The surface that this nanobody covers on its target, a SnoaL-like domain-containing protein, is built from short helical stretches, the loops beside them and part of a strand. It offers a mixture of hydrophobic side chains, small polar residues and exposed backbone, with a few charges nearby.

Target sequence: MTDQTITDAEKAFAPIRAYIDALNSGDVDGVRAAYHFPHVLFNRGRVVHYPTADSFSLGDFLNRVGPDGWVRSSIDSHRVVLSGPQKVHFDVRFTRWRADGSAIGVHHSLYIVTEIDGRWGLQSRSSYG

Starting nanobody sequence: EVQLVESGGGVVQPGGSLRLSCVASRITNGLDYMAWYRQTPGNQRDWLATIFSDDRKTYADSVKGRFTVSRDNAKNTVYLQMNSLRPEDTALYYCRDLITNYWGQGTLVTVSS

Folding the sequences together gives this model.
């Protein structure tokens, strides 16, 4: 990987950082701003399609992780799996935390970011739990 | 079904304070993830603050240090304490249950000299 390729991958990763920060703040508008729409989530054998920003909310996430005591997520590492001119696939490892600092668990997701009209955004997520 | 009713809005001079209340009824999942928003005419609703199940609180930069969100679970109520109010804080203020995405009807705050 050249220095230019590493810089481009870090530019493409910025929407994922913005998404996690907004999620940790409970800022649904920040999450929507980090995404591109239509946005697709594949999780637990289901395909969830968000055709517009208005179709997205935090309710499904909070219902899924709230019973476990979730209060924030942290990004542990990321790796480029595939990259091209306007699309990068990231393997992202992240930890979900409880208020007392104990870990709920470590999770992996494949995140697809795309550059559309000069903006990188998170277009799709494939999650393992 | 959750119903949210905001109150405590009114007219106040710049530099003044108001405390808004959001009373939840028929809530079965608690007040675990509650947020405050505001809306000015012709604009989308802006996120202001979130209170989490563990009482952690987050704020938009525009209100940090001036606004405080709090919760009283015994009264099924979330509060927004607004200090050092400015004319640009004039808006319709909403609470929101982030789990169900239900909104209240809003309470109007007018800050004018």
């Amino acid at each position: 990987m050249t220095d230019q390729t590493i810089t481009d991958a870090e530019k493409a990763f910025a929407p994922i950082r913005a998404y996690i920060d907004a999620l940790n703040s409970g800022d649904v508008d920040g999450v929507r701003a980090a995404y591109h729409f239509p946005h697709v989530l594949f999780n637990r054998g289901r395909v969830v399609h968000y055709p517009t920003a208005d179709s997205f909310s935090l309710g499904d996430f909070l219902n899924r992780v709230g019973p476990d005591g979730w209060v924030r997520s942290s990004i542990d590492s990321h790796r480029v799996v595939l990259s091209g001119p306007q699309k990068v696939h990231f393997d992202v490892r992240f930890t979900r935390w409880r208020a007392d600092g104990s870990a709920i668990g470590v999770h992996h997701s494949l995140y697809i970011v795309t550059e559309i009209d000069g903006r990188w955004g998170l277009q799709s997520r494939s999650s393992y739990g | 079904e959750v119903q949210l009713v905001e109150s405590g809005g009114g007219v106040v001079q710049p530099g003044g304070s108001l405390r808004l209340s959001c009373v939840a009824s028929r809530i079965t999942n608690g007040l675990d993830y509650m947020a405050w928003y505001r809306q000015t005419p012709g604009n989308q609703r802006d996120w202001l603050a979130t209170i989490f199940s563990d009482d952690r609180k987050t704020y938009a930069d525009s209100v940090k240090g001036r606004f405080t969100v709090s919760r009283d679970n015994a009264k099924n109520t979330v509060y927004l304490q607004m200090n050092s109010l400015r004319p640009e804080d004039t808006a319709l203020y909403y609470c929101r249950d982030l789990i169900t995405n239900y909104w209240g009807q809003g309470t109007l705050v007018t800050v004018s000299s």

All structures and binding outcomes described here are computed predictions, not measurements. Residues are numbered sequentially along each chain rather than by an antibody scheme, and belong to the binder unless assigned to the target. Each mutant is compared with its parent, the best design so far.

In the starting model, Tyr33 of CDR1 rests against target Leu62 and hydrogen bonds to the backbone of target Trp70. In CDR2, Thr50, Arg56 and Thr58 also bond to target backbone, while Phe52 lies against target Ser25 and Trp70. Framework Trp47 covers target Ser25 and Asp27, and CDR3 brings Ile99 to target Leu62 and Asn101 to target Ser57.

The first mutant changes isoleucine 99 to glutamate, and its predicted affinity stands far below that of the parent. Ile99 makes a hydrophobic contact with target Leu62, whereas the mutant has no reliable bound position. A carboxylate is costly to remove from water, and a leucine neighbor probably offers little in return.

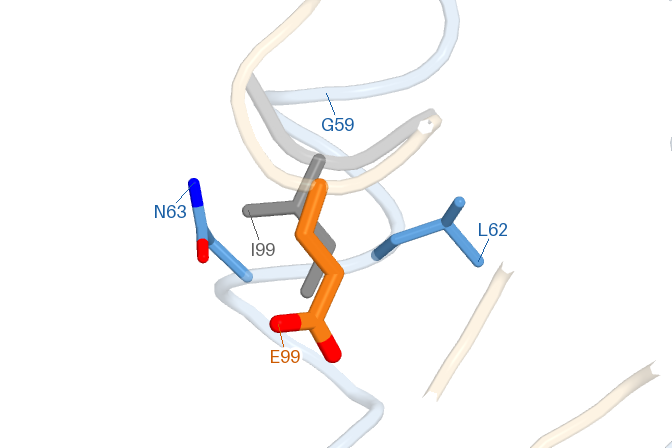
Isoleucine 99 to glutamate, overlaid on the parent's pose, with the old side chain gray, the new one orange and target Gly59, Leu62 and Asn63 blue. The close-ups each come from a single predicted structure, whose polar contacts are dashed; some don't hold up in repeat predictions, and the text doesn't count them.

The next mutant combines tyrosine 33 to asparagine, phenylalanine 52 to tyrosine and aspartate 54 to alanine; predicted binding is greatly diminished. In the parent, both aromatic residues engage target Trp70, and Asp54 of CDR2 meets target Val71 and Ala99. The mutant cannot be placed with confidence. Asparagine may be too short to replace tyrosine, but the three effects cannot be separated.

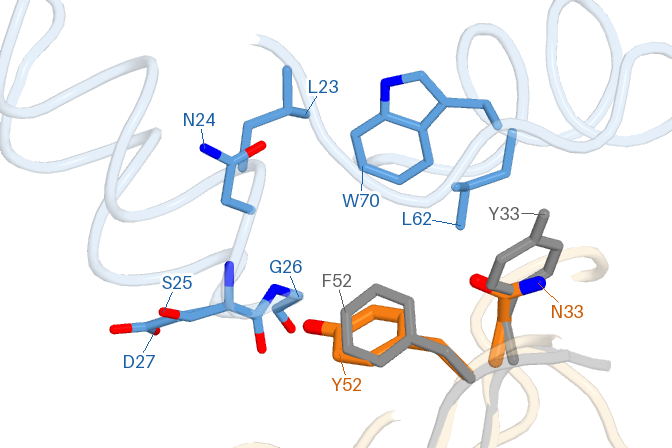
Phenylalanine 52 to tyrosine and tyrosine 33 to asparagine, overlaid on the parent's pose near target Ser25, Leu62 and Trp70.

After tyrosine 33 to arginine, phenylalanine 52 to asparagine and leucine 98 to tyrosine, the computed affinity is much lower. Two contacting rings give way to polar side chains, while a new ring appears in CDR3, where Leu98 only grazes target Gly26, Leu58, Gly59 and Leu62. No convincing complex results, and either lost packing or added bulk could be responsible.

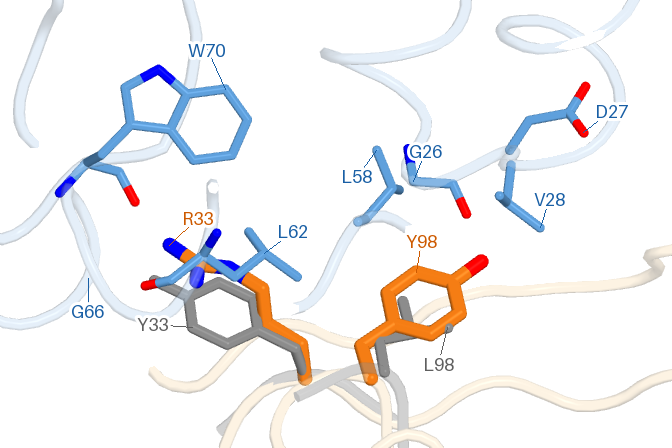
Tyrosine 33 to arginine and leucine 98 to tyrosine, overlaid on the parent's pose near target Gly26, Leu58, Leu62 and Trp70.

Taken on its own, leucine 98 to arginine appears to disfavor predicted binding strongly. Although the leucine's contacts are light, the bound position becomes uncertain without it. A long, charged side chain plausibly fits poorly beside target Leu58 and Leu62, so a light contact need not mean a position is free to vary.

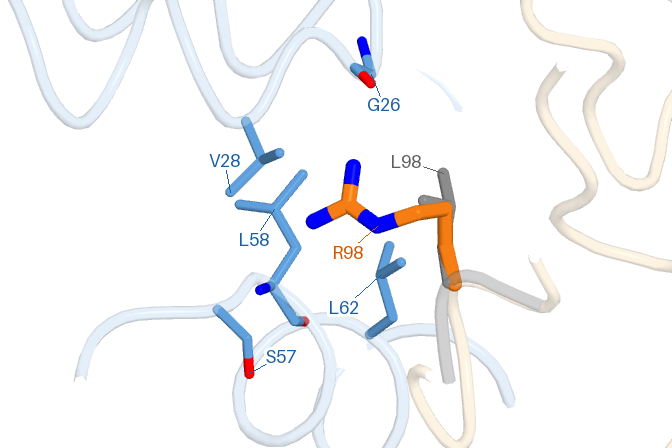
Leucine 98 to arginine, overlaid on the parent's pose near target Gly26, Val28, Leu58 and Leu62.

When the edit is isoleucine 99 to valine, predicted affinity roughly holds. Valine is one carbon smaller but still branched and hydrophobic, and it keeps the contact with target Leu62. Tyr33 gains packing against target Trp70, and Phe52 against target Asn24, without a clear net benefit. The edit is not carried forward.

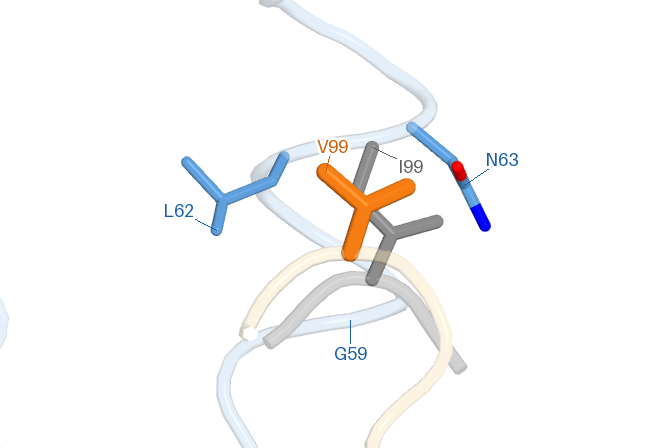
Isoleucine 99 to valine beside target Gly59, Leu62 and Asn63.

Binding after tyrosine 33 to glutamine is predicted to be much weaker. The tyrosine both packs against target Leu62 and bonds to the backbone of target Trp70, and the mutant finds no dependable pose. Glutamine can form hydrogen bonds, but presumably lacks the reach and rigid, flat surface needed to do both jobs.

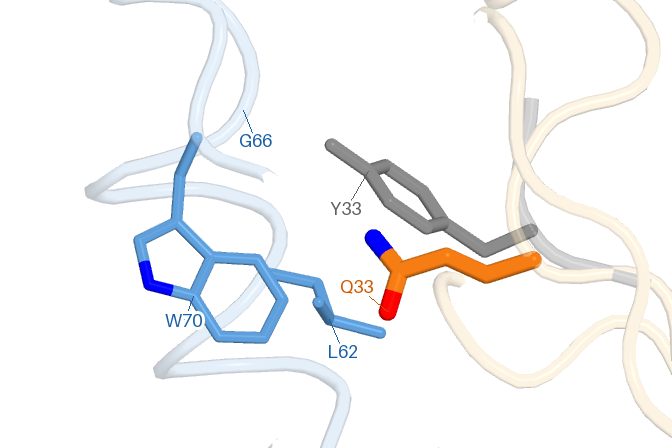
Tyrosine 33 to glutamine, overlaid on the parent's pose near target Leu62, Gly66 and Trp70.

With threonine 50 to leucine, threonine 58 to asparagine and asparagine 101 to tyrosine, modelled affinity stands far below the parent's. Both threonines bond to the backbone of target Ser25, Thr50 also engages target Gly26, and Asn101 touches target Ser57. The mutant's placement is unresolved. Small hydroxyl side chains may suit this close approach to backbone, though no single edit can be blamed.

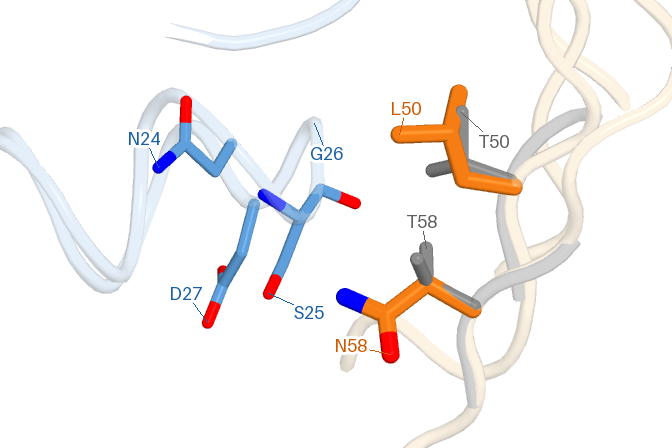
Threonine 58 to asparagine and threonine 50 to leucine, overlaid on the parent's pose along target Asn24 through Asp27.

Another mutant carries tyrosine 33 to threonine, threonine 58 to aspartate and asparagine 101 to glutamine; computed binding is sharply diminished. The original residues meet target Leu62 and Trp70, Ser25, and Ser57, respectively, and no trustworthy arrangement replaces those contacts. Losing the ring could contribute, as could placing a carboxylate near backbone carbonyls.

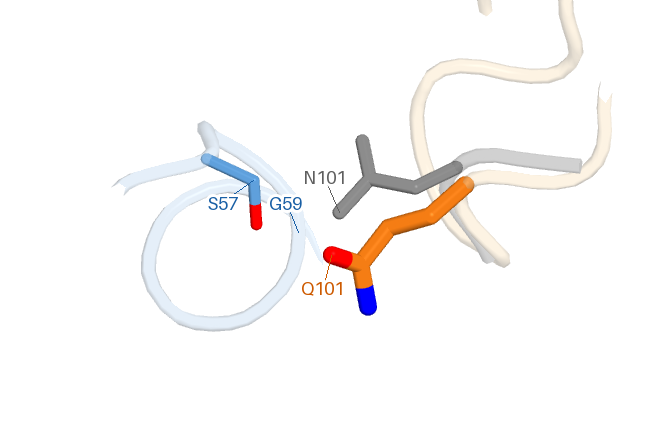
Asparagine 101 to glutamine, overlaid on the parent's pose near target Ser57 and Gly59.

After tyrosine 33 to isoleucine, threonine 50 to serine and leucine 98 to lysine, the expected affinity is much lower. The complex is too uncertain to show new contacts, so chemistry can only suggest causes. Isoleucine has no hydroxyl for the backbone of target Trp70, serine offers less surface to target Gly26, and lysine brings charge toward the target's leucines.

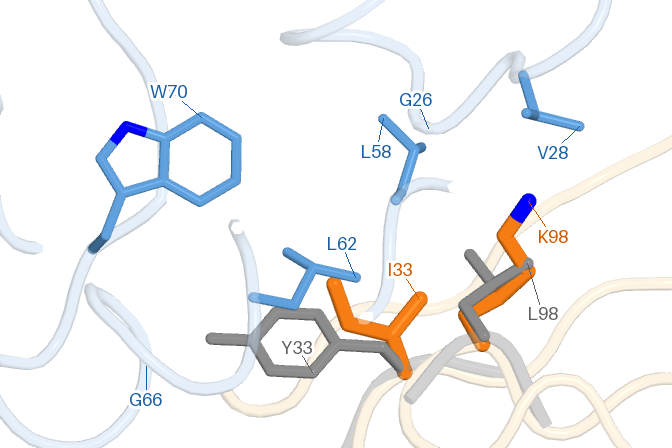
Leucine 98 to lysine and tyrosine 33 to isoleucine, overlaid on the parent's pose near target Leu58, Leu62 and Trp70.

Taken together, threonine 50 to asparagine, phenylalanine 52 to leucine and aspartate 54 to glycine appear to disfavor modelled binding heavily. They alter CDR2 contacts running from target Ser25 and Gly26 to target Trp70, Val71 and Ala99, and leave no well-defined binding mode. Which change matters most is unknown. The starting design remains the parent.

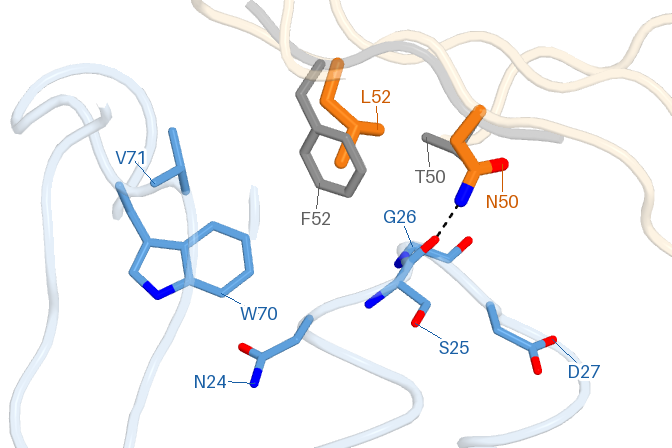
Threonine 50 to asparagine and phenylalanine 52 to leucine beside target Ser25, Gly26, Trp70 and Val71.

When isoleucine 99 is changed to tyrosine, predicted affinity falls steeply. The parent's contact with target Leu62 gives way to an uncertain pose. Since valine is tolerated here, the large ring may simply fit poorly in this version of the loop.

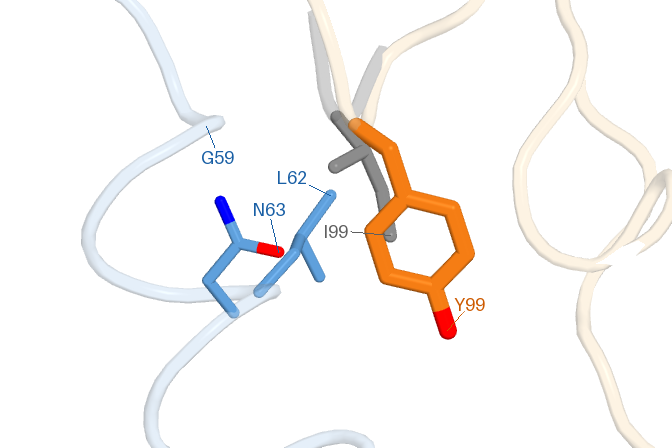
Isoleucine 99 to tyrosine, overlaid on the parent's pose near target Gly59, Leu62 and Asn63.

Binding after aspartate 54 to methionine is predicted to be stronger. The aspartate lies against target Val71 and Ala99, both nonpolar. Methionine keeps the contact with target Ala99, and Phe52 now reaches target Val71. The benefit may come from removing a charge from this patch more than from methionine itself. This mutant becomes the parent.

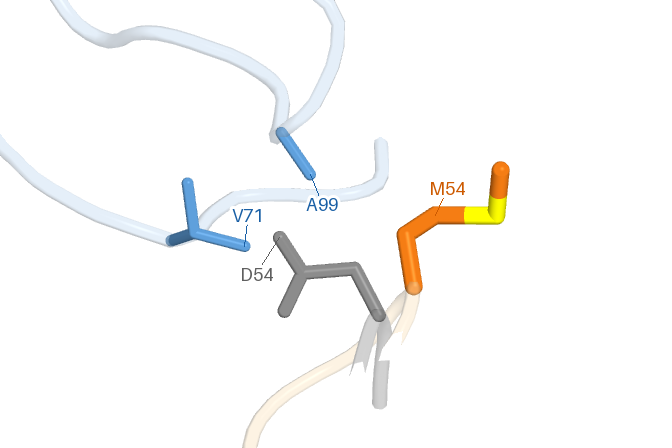
Aspartate 54 to methionine beside target Val71 and Ala99.

Computed affinity after asparagine 101 to aspartate stands far below that of the new parent. The two side chains have nearly the same shape, and both rest on target Ser57. The edit adds a negative charge, but the contacts do not explain the loss.

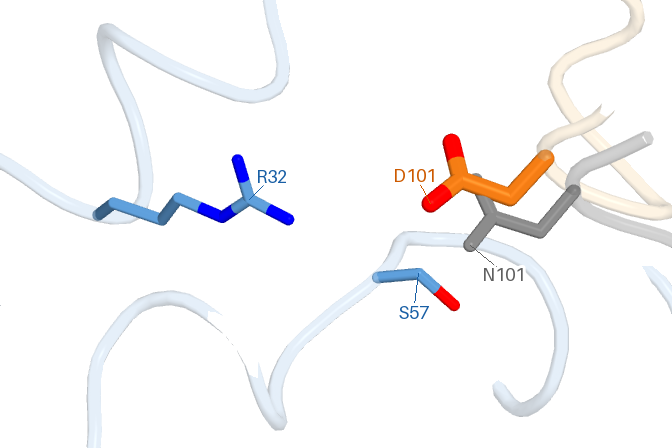
Asparagine 101 to aspartate with target Arg32 and Ser57.

The next mutant changes arginine 56 to serine; predicted binding is enhanced. Arginine bonds to the backbone of target Asn24 and Val71 and packs against that valine, whereas serine keeps only the packing. Those bonds may not repay the cost of immobilizing and desolvating a long, charged side chain. Ser56 joins Met54 in the parent.

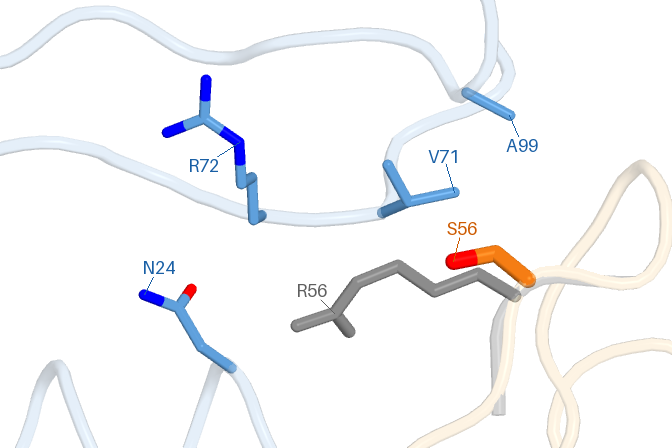
Arginine 56 to serine with target Asn24, Val71, Arg72 and Ala99.

After isoleucine 99 to serine, the modelled affinity is much lower. The small polar residue replaces the hydrophobic partner of target Leu62, and the nanobody no longer docks convincingly. This parent appears to depend on that packing.

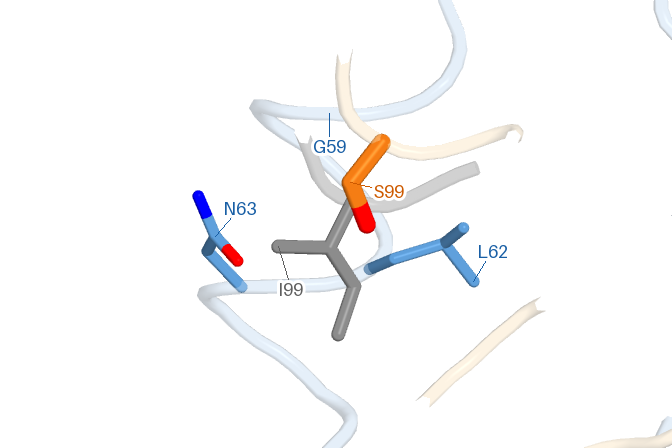
Isoleucine 99 to serine beside target Gly59, Leu62 and Asn63.

On its own, serine 53 to lysine appears to disfavor predicted binding strongly. Ser53, in CDR2, bonds to the backbone of target Gly69, while lysine only brushes target Gly66. Tyr33 also loses its packing on target Gly66 and Trp70, along with its backbone hydrogen bond. CDR3 gains contacts, including a salt bridge from Arg96 to target Asp29, but these apparently cannot offset the disruption around Tyr33.

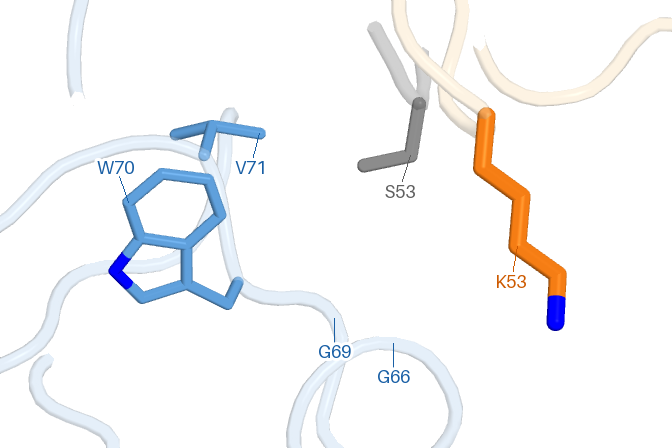
Serine 53 to lysine with target Gly66, Gly69, Trp70 and Val71.

When the edit is tyrosine 33 to tryptophan, expected affinity falls sharply. In this parent, the tyrosine fits against target Leu62, Gly66 and Trp70 and makes its backbone bond, but tryptophan yields no credible pose. Aromatic character alone seems insufficient, and tyrosine's size and hydroxyl probably both matter.

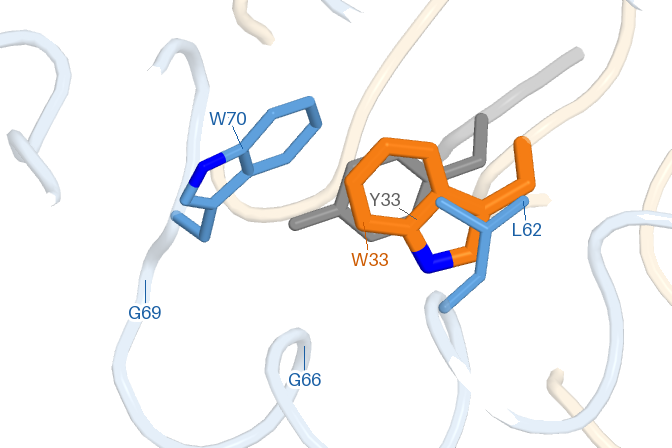
Tyrosine 33 to tryptophan with target Leu62, Gly66, Gly69 and Trp70.

Binding after methionine 54 to glycine, isoleucine 99 to serine and asparagine 101 to aspartate is predicted to be stronger. Gly54 retains only a faint contact with target Ala99, and Asp101 stays on target Ser57. Ser99 trades packing on target Leu62 for a backbone hydrogen bond to target Asn63, while Leu98 settles against target Leu62 instead. Phe52 gains contact with target Asn24, and Ser53 now packs against target Gly69 rather than bonding to it.

Ser99 and Asp101 are each strongly unfavorable as single edits in the predictions, so their effects evidently depend on context. A small rearrangement that lets Leu98 take over from Ile99 could be part of the reason, but no one edit can be credited. All three are carried forward.

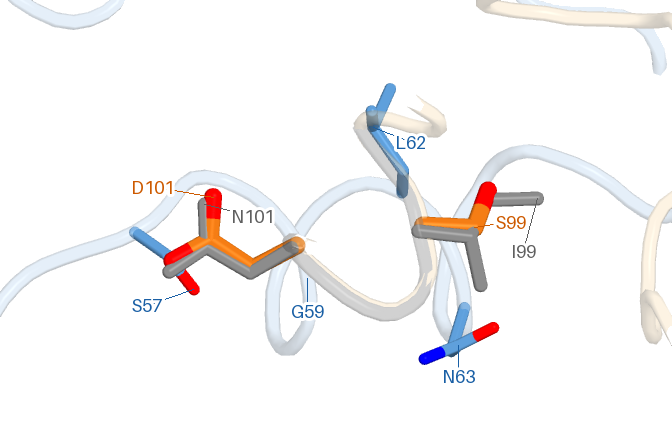
Isoleucine 99 to serine and asparagine 101 to aspartate beside target Ser57, Gly59, Leu62 and Asn63.

This mutant is the best design overall. It differs from the start by Gly54, Ser56, Ser99 and Asp101, has a confidently modelled interface, and is predicted to bind far better than the starting nanobody.

Final sequence: EVQLVESGGGVVQPGGSLRLSCVASRITNGLDYMAWYRQTPGNQRDWLATIFSGDSKTYADSVKGRFTVSRDNAKNTVYLQMNSLRPEDTALYYCRDLSTDYWGQGTLVTVSS

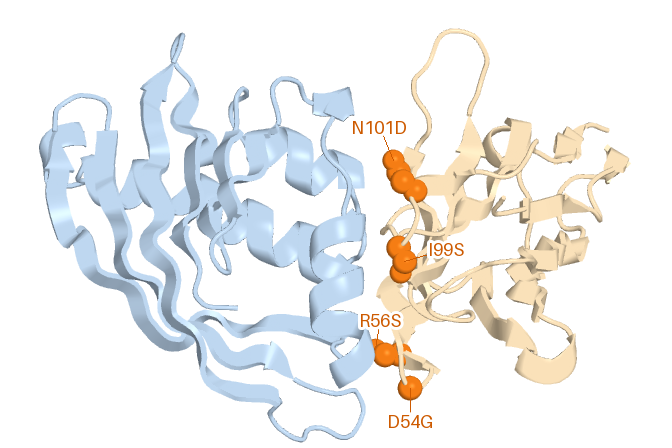
The whole final complex, with the target pale blue, the binder pale orange and the side chains that differ from the start as orange spheres.

Against this target, the predictions favor an aromatic center flanked by small polar residues. Tyr33 packs against target Leu62, Gly66 and Trp70 and bonds to the backbone there, and neither glutamine nor tryptophan substitutes for it. Phe52 spans target Asn24, Ser25, Trp70 and Val71, while Trp47, Thr50 and Thr58 hold the stretch around target Ser25, although none of these four is tested alone. Elsewhere in CDR2, the favored choices are serine at 53 and 56 and an uncharged residue at 54.

In CDR3, the predictions favor an aliphatic partner for target Leu62, supplied either by isoleucine or valine at 99, or by Leu98 when Gly54, Ser99 and Asp101 come together. They disfavor long positive side chains at 53 and 98, glutamate or tyrosine at 99, and Ser99 or Asp101 introduced alone.